# Substitutions in a minibinder against a viral histone-like protein

The target was a viral histone-like protein, rich in lysine and arginine.

Target sequence: MSNSMTKSQIEDHISRETGVPKKTVKEIMAKLAELAYREAKNQFTVAGLGKLVLVDRPARTGRNPRTGEEIQIPAKKAVKFRLSKACKDEVLKQAGE

The site lay mainly along its strands and their connecting loops, where basic side chains alternated with small hydrophobic patches. The binder, an 85-residue miniprotein, set two helices against this surface.

Starting binder: SKEEKKLIKKIIKLLKKLKKLKKIMDKLDDLLVMMIFKGDPKGYKAVDKVADGVFDLMDDVKFEIEDLKEDAGVDIKIDFDAYLQ

The predicted pose of the binder on its target:
Amino acid sequence: MSNSMTKSQIEDHISRETGVPKKTVKEIMAKLAELAYREAKNQFTVAGLGKLVLVDRPARTGRNPRTGEEIQIPAKKAVKFRLSKACKDEVLKQAGE
Amino acid sequence: SKEEKKLIKKIIKLLKKLKKLKKIMDKLDDLLVMMIFKGDPKGYKAVDKVADGVFDLMDDVKFEIEDLKEDAGVDIKIDFDAYLQ
């Protein structure tokens, strides 16, 4: 936990590795996140990692156990990030699995 | 093939797990209705949080089934809503 790279350290690392100025890396990362938010409903793929998805928890019918009366429980949405198989395999391989 | 048959059996096992989770979700839905009837919004919120967890687990199982279908080269669509009704 204490060894996690901060956002700034990630930006610095990518800047050094690519030769892209840190400010530009920060802008690219911000624009990627903004695009992901808009496109989650269409399943937004982040290359090498997985995809951001919007999943429907559908409206459901529940029953009052005392009276048998049925009531509709409202739908709601959930946001998930589904890891690709390639990502899982590579992370586990590097961990010695 | 032998590998394809093994993957299909694993999919069937996961479908059975999904049915068991659906039964748990049905009981949680009944409990949510009871909280509405009692006028207990804190109870509703607590039970709904558990139901969110079960829903997430069911979604994970569905996703694993789809991954296995891709690995097996199976092009059969599964209507999970129809299967669980």
């Amino acid at each position: 936990m204490s060894n996690s790279m901060t956002k700034s350290q990630i930006e610095d690392h990518i800047s050094r590795e690519t030769g892209v100025p840190k400010k530009t890396v920060k802008e690219i990362m911000a624009k990627l996140a903004e695009l992901a938010y808009r496109e989650a409903k269409n399943q937004f793929t982040v290359a090498g990692l997985g995809k951001l998805v919007l999943v429907d928890r559908p409206a459901r019918t529940g029953r009052n156990p005392r009276t048998g009366e049925e009531i509709q429980i409202p739908a709601k949405k959930a946001v998930k990030f589904r890891l690709s198989k390639a990502c899982k395999d590579e992370v586990l391989k590097q961990a010695g699995e | 093939s032998k590998e394809e048959k093994k993957l299909i059996k694993k999919i069937i096992k996961l479908l059975k797990k999904l049915k068991k989770l659906k039964k748990i979700m049905d009981k949680l839905d009944d409990l949510l209705v009871m909280m509405i009837f009692k006028g207990d919004p804190k109870g509703y919120k607590a039970v709904d949080k558990v139901a969110d967890g079960v829903f997430d687990l069911m979604d994970d199982v569905k996703f694993e089934i789809e991954d296995l279908k891709e690995d097996a080269g199976v092009d059969i669509k599964i209507d999970f809503d129809a299967y669980l009704q």

All structures and binding outcomes described here were computed, not measured. Each mutant was compared with its parent, the best design up to that point, and every substitution was in the binder.

## F37Q, D56N and K77E

Binder F37, on helix 1, rested against target N64 and R66. D56, on helix 2, made a backbone hydrogen bond with target K80, while the binder's loop residue K77 had no lasting contact. The predicted effect was neutral, and the parent stayed. Q37 hydrogen-bonded to target N64 and E69 and met I71, while the other two positions behaved as before. Polar contacts may have roughly replaced the aromatic packing.

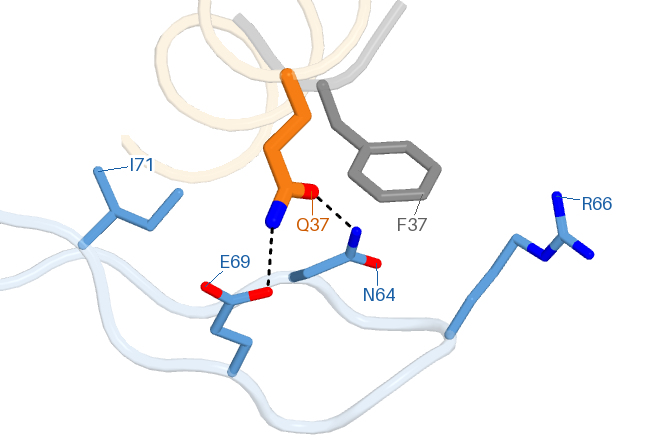
F37Q, with the old side chain in gray, the new one in orange, and target N64, R66, E69 and I71 in blue. Only one of the repeated predictions is pictured each time, with dashes for its possible hydrogen bonds; the text goes by what most predictions agree on, which may be fewer bonds.

## Y44F, F55I and D56T

On helix 2, Y44 grazed target I73 and P74, F55 lay across target V55, D56 and R57, and binder D56 bonded to target K80. Together the substitutions had a negative predicted effect. The mutant could not be placed reliably on the target, so there were no contacts to explain the loss.

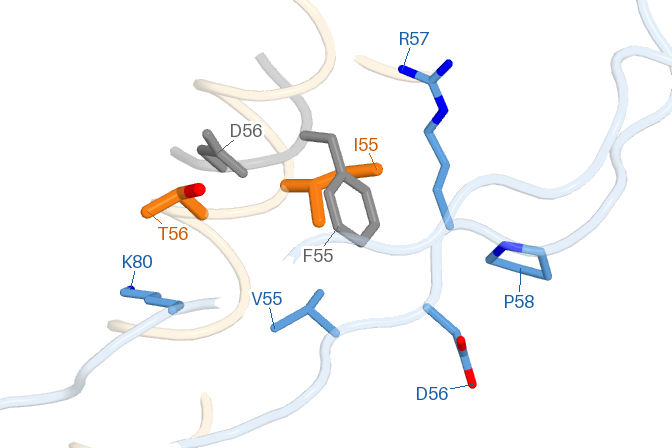
F55I and D56T beside target V55, D56, R57, P58 and K80.

## F37Y, F55Y and D59G

Both interface phenylalanines received a hydroxyl, and D59 lost a side chain that touched target V55 and paired with K80 and R82. The prediction was essentially unchanged, so the parent was retained. Y37 kept target N64, and Y55 added a hydrogen bond to the backbone of target D56. G59 formed no salt bridges, but binder D56 gained one with target R82, perhaps compensating.

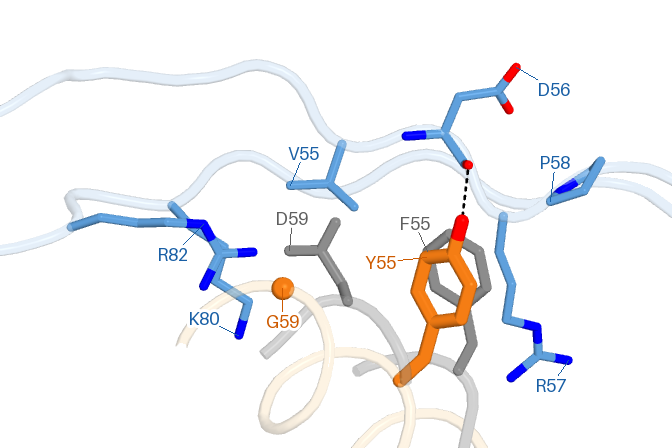
F55Y and D59G with target V55, D56, R57, P58, K80 and R82.

## M34I

M34, on helix 1, had no persistent partner on the target. Isoleucine was neutral in predicted effect and was not adopted. It found no partner either, suggesting that the position mattered little in this parent.

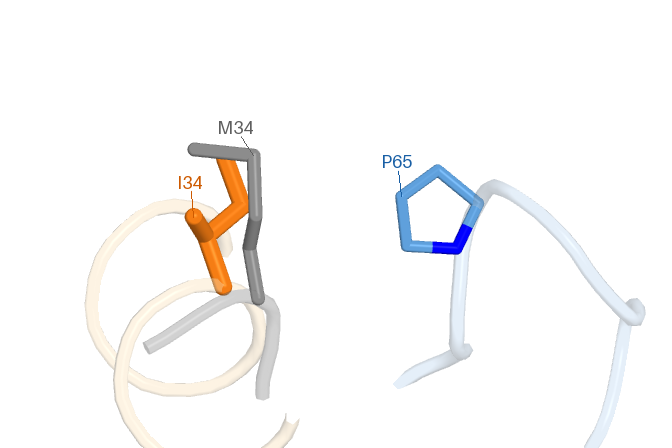
M34I and target P65.

## M25L

M25, earlier on helix 1, only brushed target R60. The predicted effect of leucine was strongly positive, and this mutant became the parent. L25 packed against target R60, as binder F55 now did too, and target R57 traded its salt bridges with binder D48 and D52 for ones with D56 and D59. The shorter, less flexible leucine probably supported the aliphatic stem of R60, helping the nearby charges pair differently.

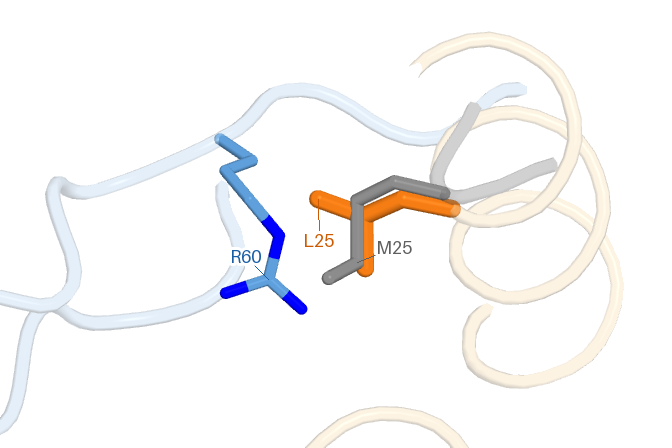
M25L next to target R60.

## L25F

An aromatic ring replaced the leucine lying against target R60. Here the predicted effect was strongly negative. F25 met target R57 instead, the binder shifted, and helix 1 lost contacts with target R63 and I73. The ring was probably too bulky for the space leucine had filled.

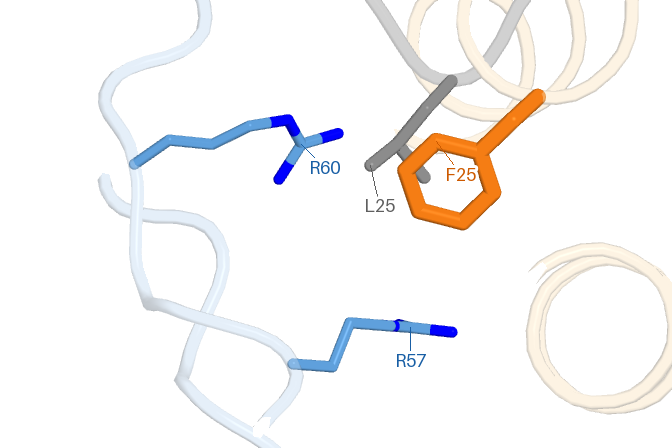
L25F with target R57 and R60.

## F63W

F63, on helix 2, sat against target K80 and R82. Tryptophan had a positive predicted effect and was carried forward alongside L25. It kept both contacts and reached target V53, although binder D59 stopped packing against K80. The larger indole likely covered more nonpolar surface on these strands while remaining a good neighbor for the two cations.

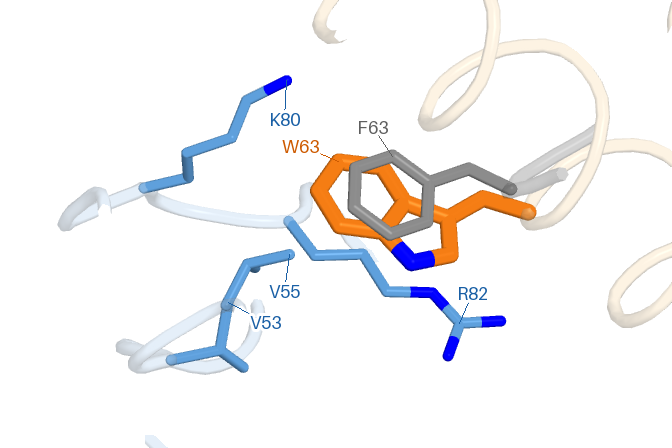
F63W among target V53, V55, K80 and R82.

## L25A

In the new parent, L25 made only glancing contact with target R60. Trimming it to alanine gave a negative predicted effect. A25 had no stable contact, and nothing else changed at the interface, so even light coverage of the arginine seemed to count.

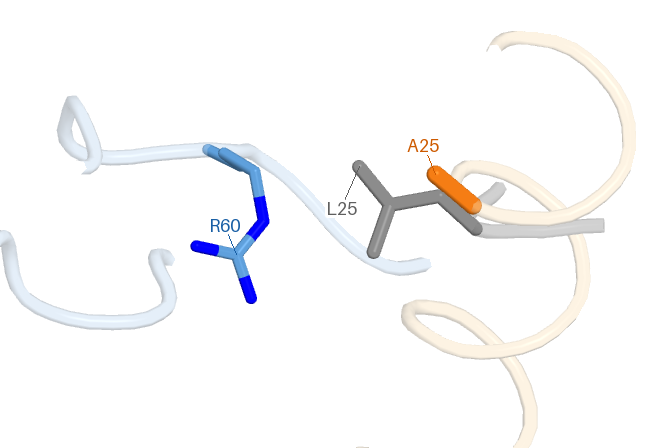
L25A near target R60.

## D59Q

D59 formed salt bridges with target R57 and K80, and glutamine removed its charge. The result was a large negative predicted effect. Q59 lay against target V55 and K80, but both bridges disappeared, as did those from binder D56 to the same residues. New bridges from binder D52 and D60 apparently could not replace this cluster of charges.

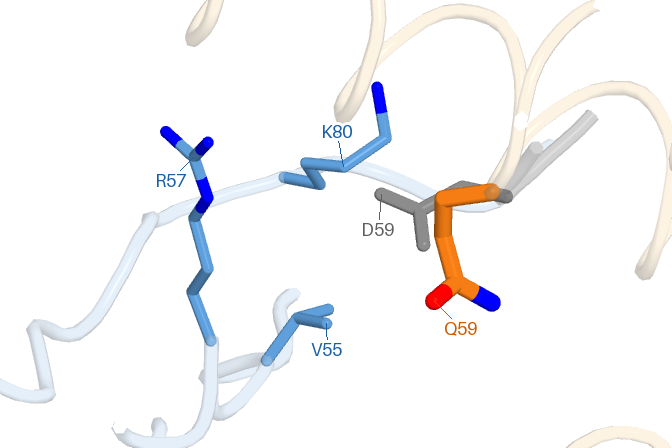
D59Q with target V55, R57 and K80.

## V33A, F37Q and F55L

V33 contacted target G62, R63, N64 and I71; F37 covered target N64, E69 and I71; and F55 lay on target R57, P58 and R60. The combined predicted effect was positive, and all three entered the parent.

A33 kept every partner except N64, Q37 hydrogen-bonded to target N64, T67 and E69, and L55 retained target R57. Binder M34 also reached target N64, and binder D56 gained contacts with target K80. The smaller side chains may have let the target settle around the glutamine. No single substitution could be credited, and F37Q had already appeared in a neutral combination.

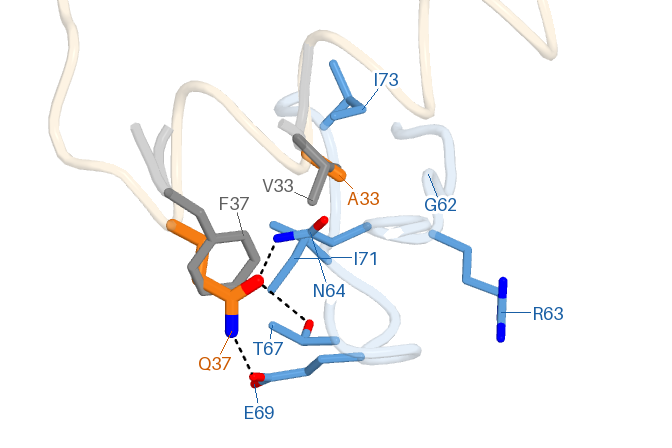
V33A and F37Q against target G62, R63, N64, T67, E69, I71 and I73.

## D30E, A33Y and D52Q

D30 hydrogen-bonded to the backbone of target R63, A33 nestled against target G62, R63 and I71, and D52 paired with target K76. This set proved negative in predicted effect. E30 exchanged its hydrogen bond for contact with target P65, and Q52 lost the salt bridge. Y33 made broad contact, including a hydrogen bond to target E69, but binder M34 and Q37 let go of target N64. Crowding by the tyrosine or either lost polar interaction could have been responsible.

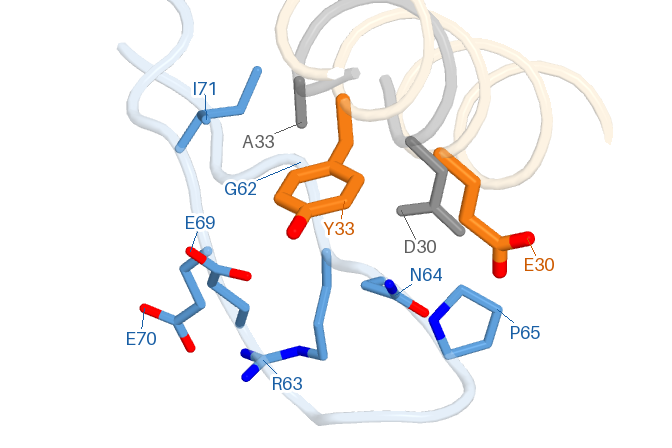
A33Y and D30E with target G62, R63, N64, P65, E69, E70 and I71.

## Q37I, D56E and D59L

Q37 bonded to target N64, T67 and E69, while binder D56 and D59 each bridged target R57 and K80. Replacing them had a negative predicted effect. I37 touched target N64 and I71 without hydrogen bonds, E56 preserved its bridges, and L59 merely leaned on target K80. Losing polar partners at 37 or 59 was the likely cost, though the two could not be separated.

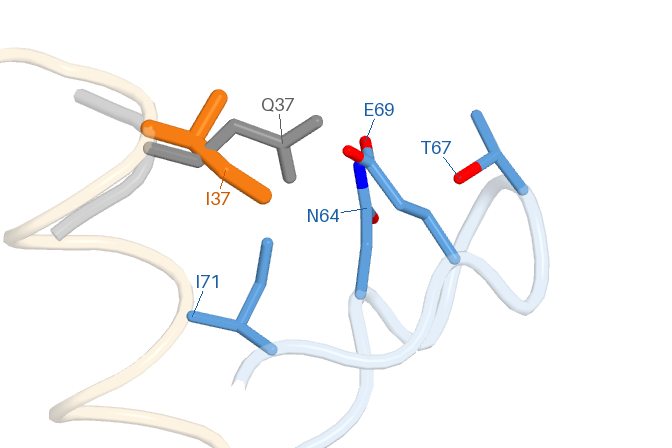
Q37I beside target N64, T67, E69 and I71.

## A33I, P41E and W63E

A33 faced target G62, R63 and I71, P41 on helix 2 had no regular partner, and W63 covered target V53, K80 and R82. The predicted effect was sharply negative. E63 formed a salt bridge with target R82 but abandoned V53 and K80, and E41 remained unengaged. I33 added target N64, while binder M34, I36 and Q37 each lost a contact. Both removal of the indole and extra bulk at 33 plausibly contributed.

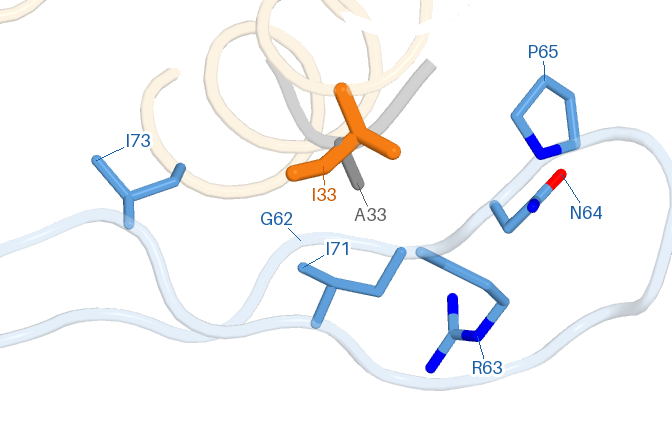
A33I with target G62, R63, N64, P65, I71 and I73.

## L25S

L25, packed against target R60 in this parent, gave way to a small polar residue. The predicted effect was negative. S25 made no lasting contact, and binder D29 came away from target I73. Like alanine, serine was probably too short to support the arginine.

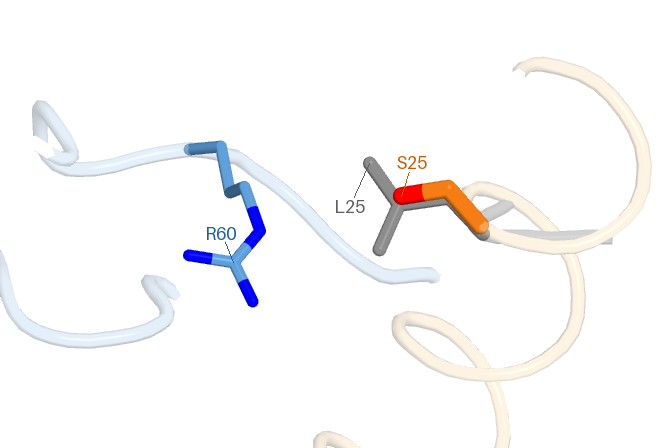
L25S and target R60.

## D29E

D29, on helix 1, formed a salt bridge with target R60 and lay against both it and I73. Lengthening it by one methylene produced a negative predicted effect. E29 kept those interactions and binder Q37 gained packing on target N64, but binder L25 lost target R60. The longer acid may have drawn the arginine away from the leucine.

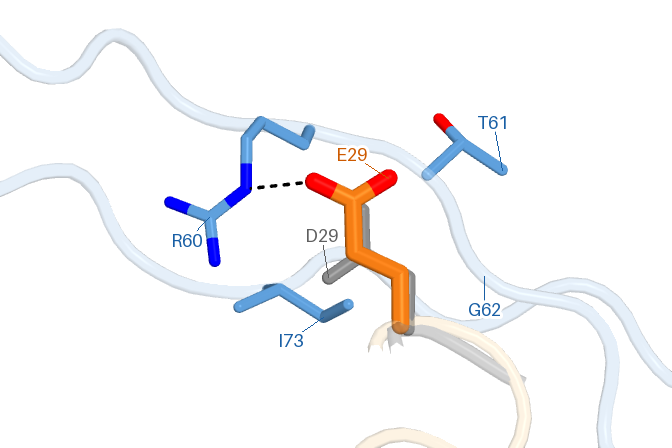
D29E among target R60, T61, G62 and I73.

## L25K, D52E and D60E

L25 supported target R60, while D52 and D60 paired with target K76 and K80, respectively. For this mutant the predicted effect came out negative. K25 placed a positive charge near target R60. E52 added a bridge to target R57, but E60 disengaged, and binder D56 and D59 lost interactions with target K80. Repulsion at 25 and a looser hold on K80 were both reasonable explanations.

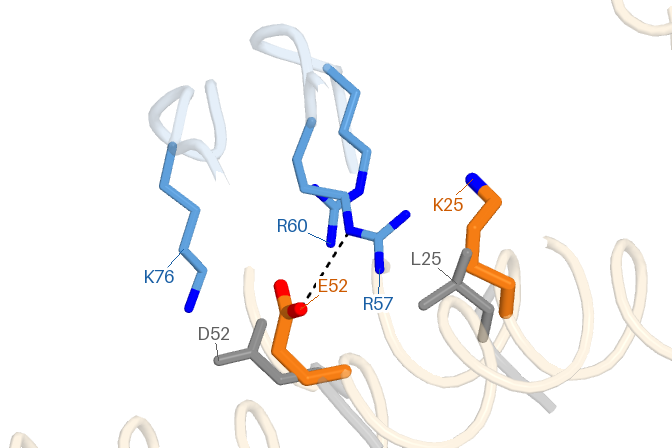
D52E and L25K with target R57, R60 and K76.

## The design with M25L, V33A, F37Q, F55L and F63W

The best design carried these five substitutions. Their predicted effect relative to the start was strongly positive, and the interface was modelled with confidence.

Final binder: SKEEKKLIKKIIKLLKKLKKLKKILDKLDDLLAMMIQKGDPKGYKAVDKVADGVLDLMDDVKWEIEDLKEDAGVDIKIDFDAYLQ

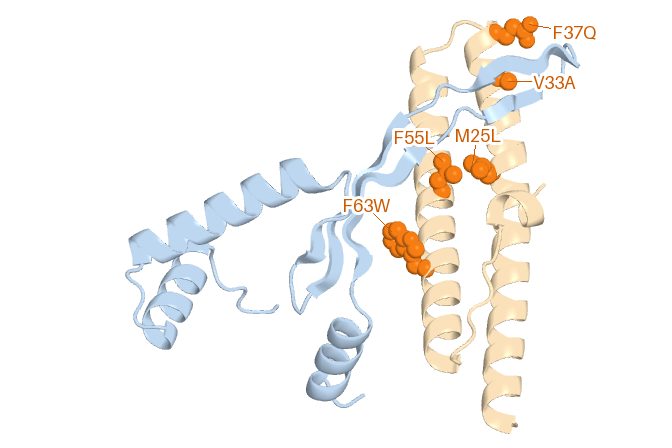
The whole final complex, with the target in pale blue, the binder in pale orange, and side chains that differ from the start as orange spheres.

Along helix 1, the predictions favored a close fit. Target R60 was best served by leucine at binder position 25, where smaller, aromatic and more flexible side chains all did worse, as did a combination containing lysine. Aspartate was preferred to glutamate at 29. The best design also used D30 to bond to the target backbone, L32, M34 and I36 for packing, a small residue at 33 and a hydrogen-bonding glutamine at 37, although the evidence at 30, 33 and 37 came only from combined substitutions.

Along helix 2, the predictions favored acids facing the target's basic residues, especially binder D59 with D56 opposite target R57 and K80, flanked by binder D48, D52, D60 and D67. Leucine sufficed at 55, and tryptophan was preferred at 63, over target V53, K80 and R82. They argued against neutralizing 59 without a compensating partner and, less directly, against adding bulk at 33 or trading the indole at 63 for another charge.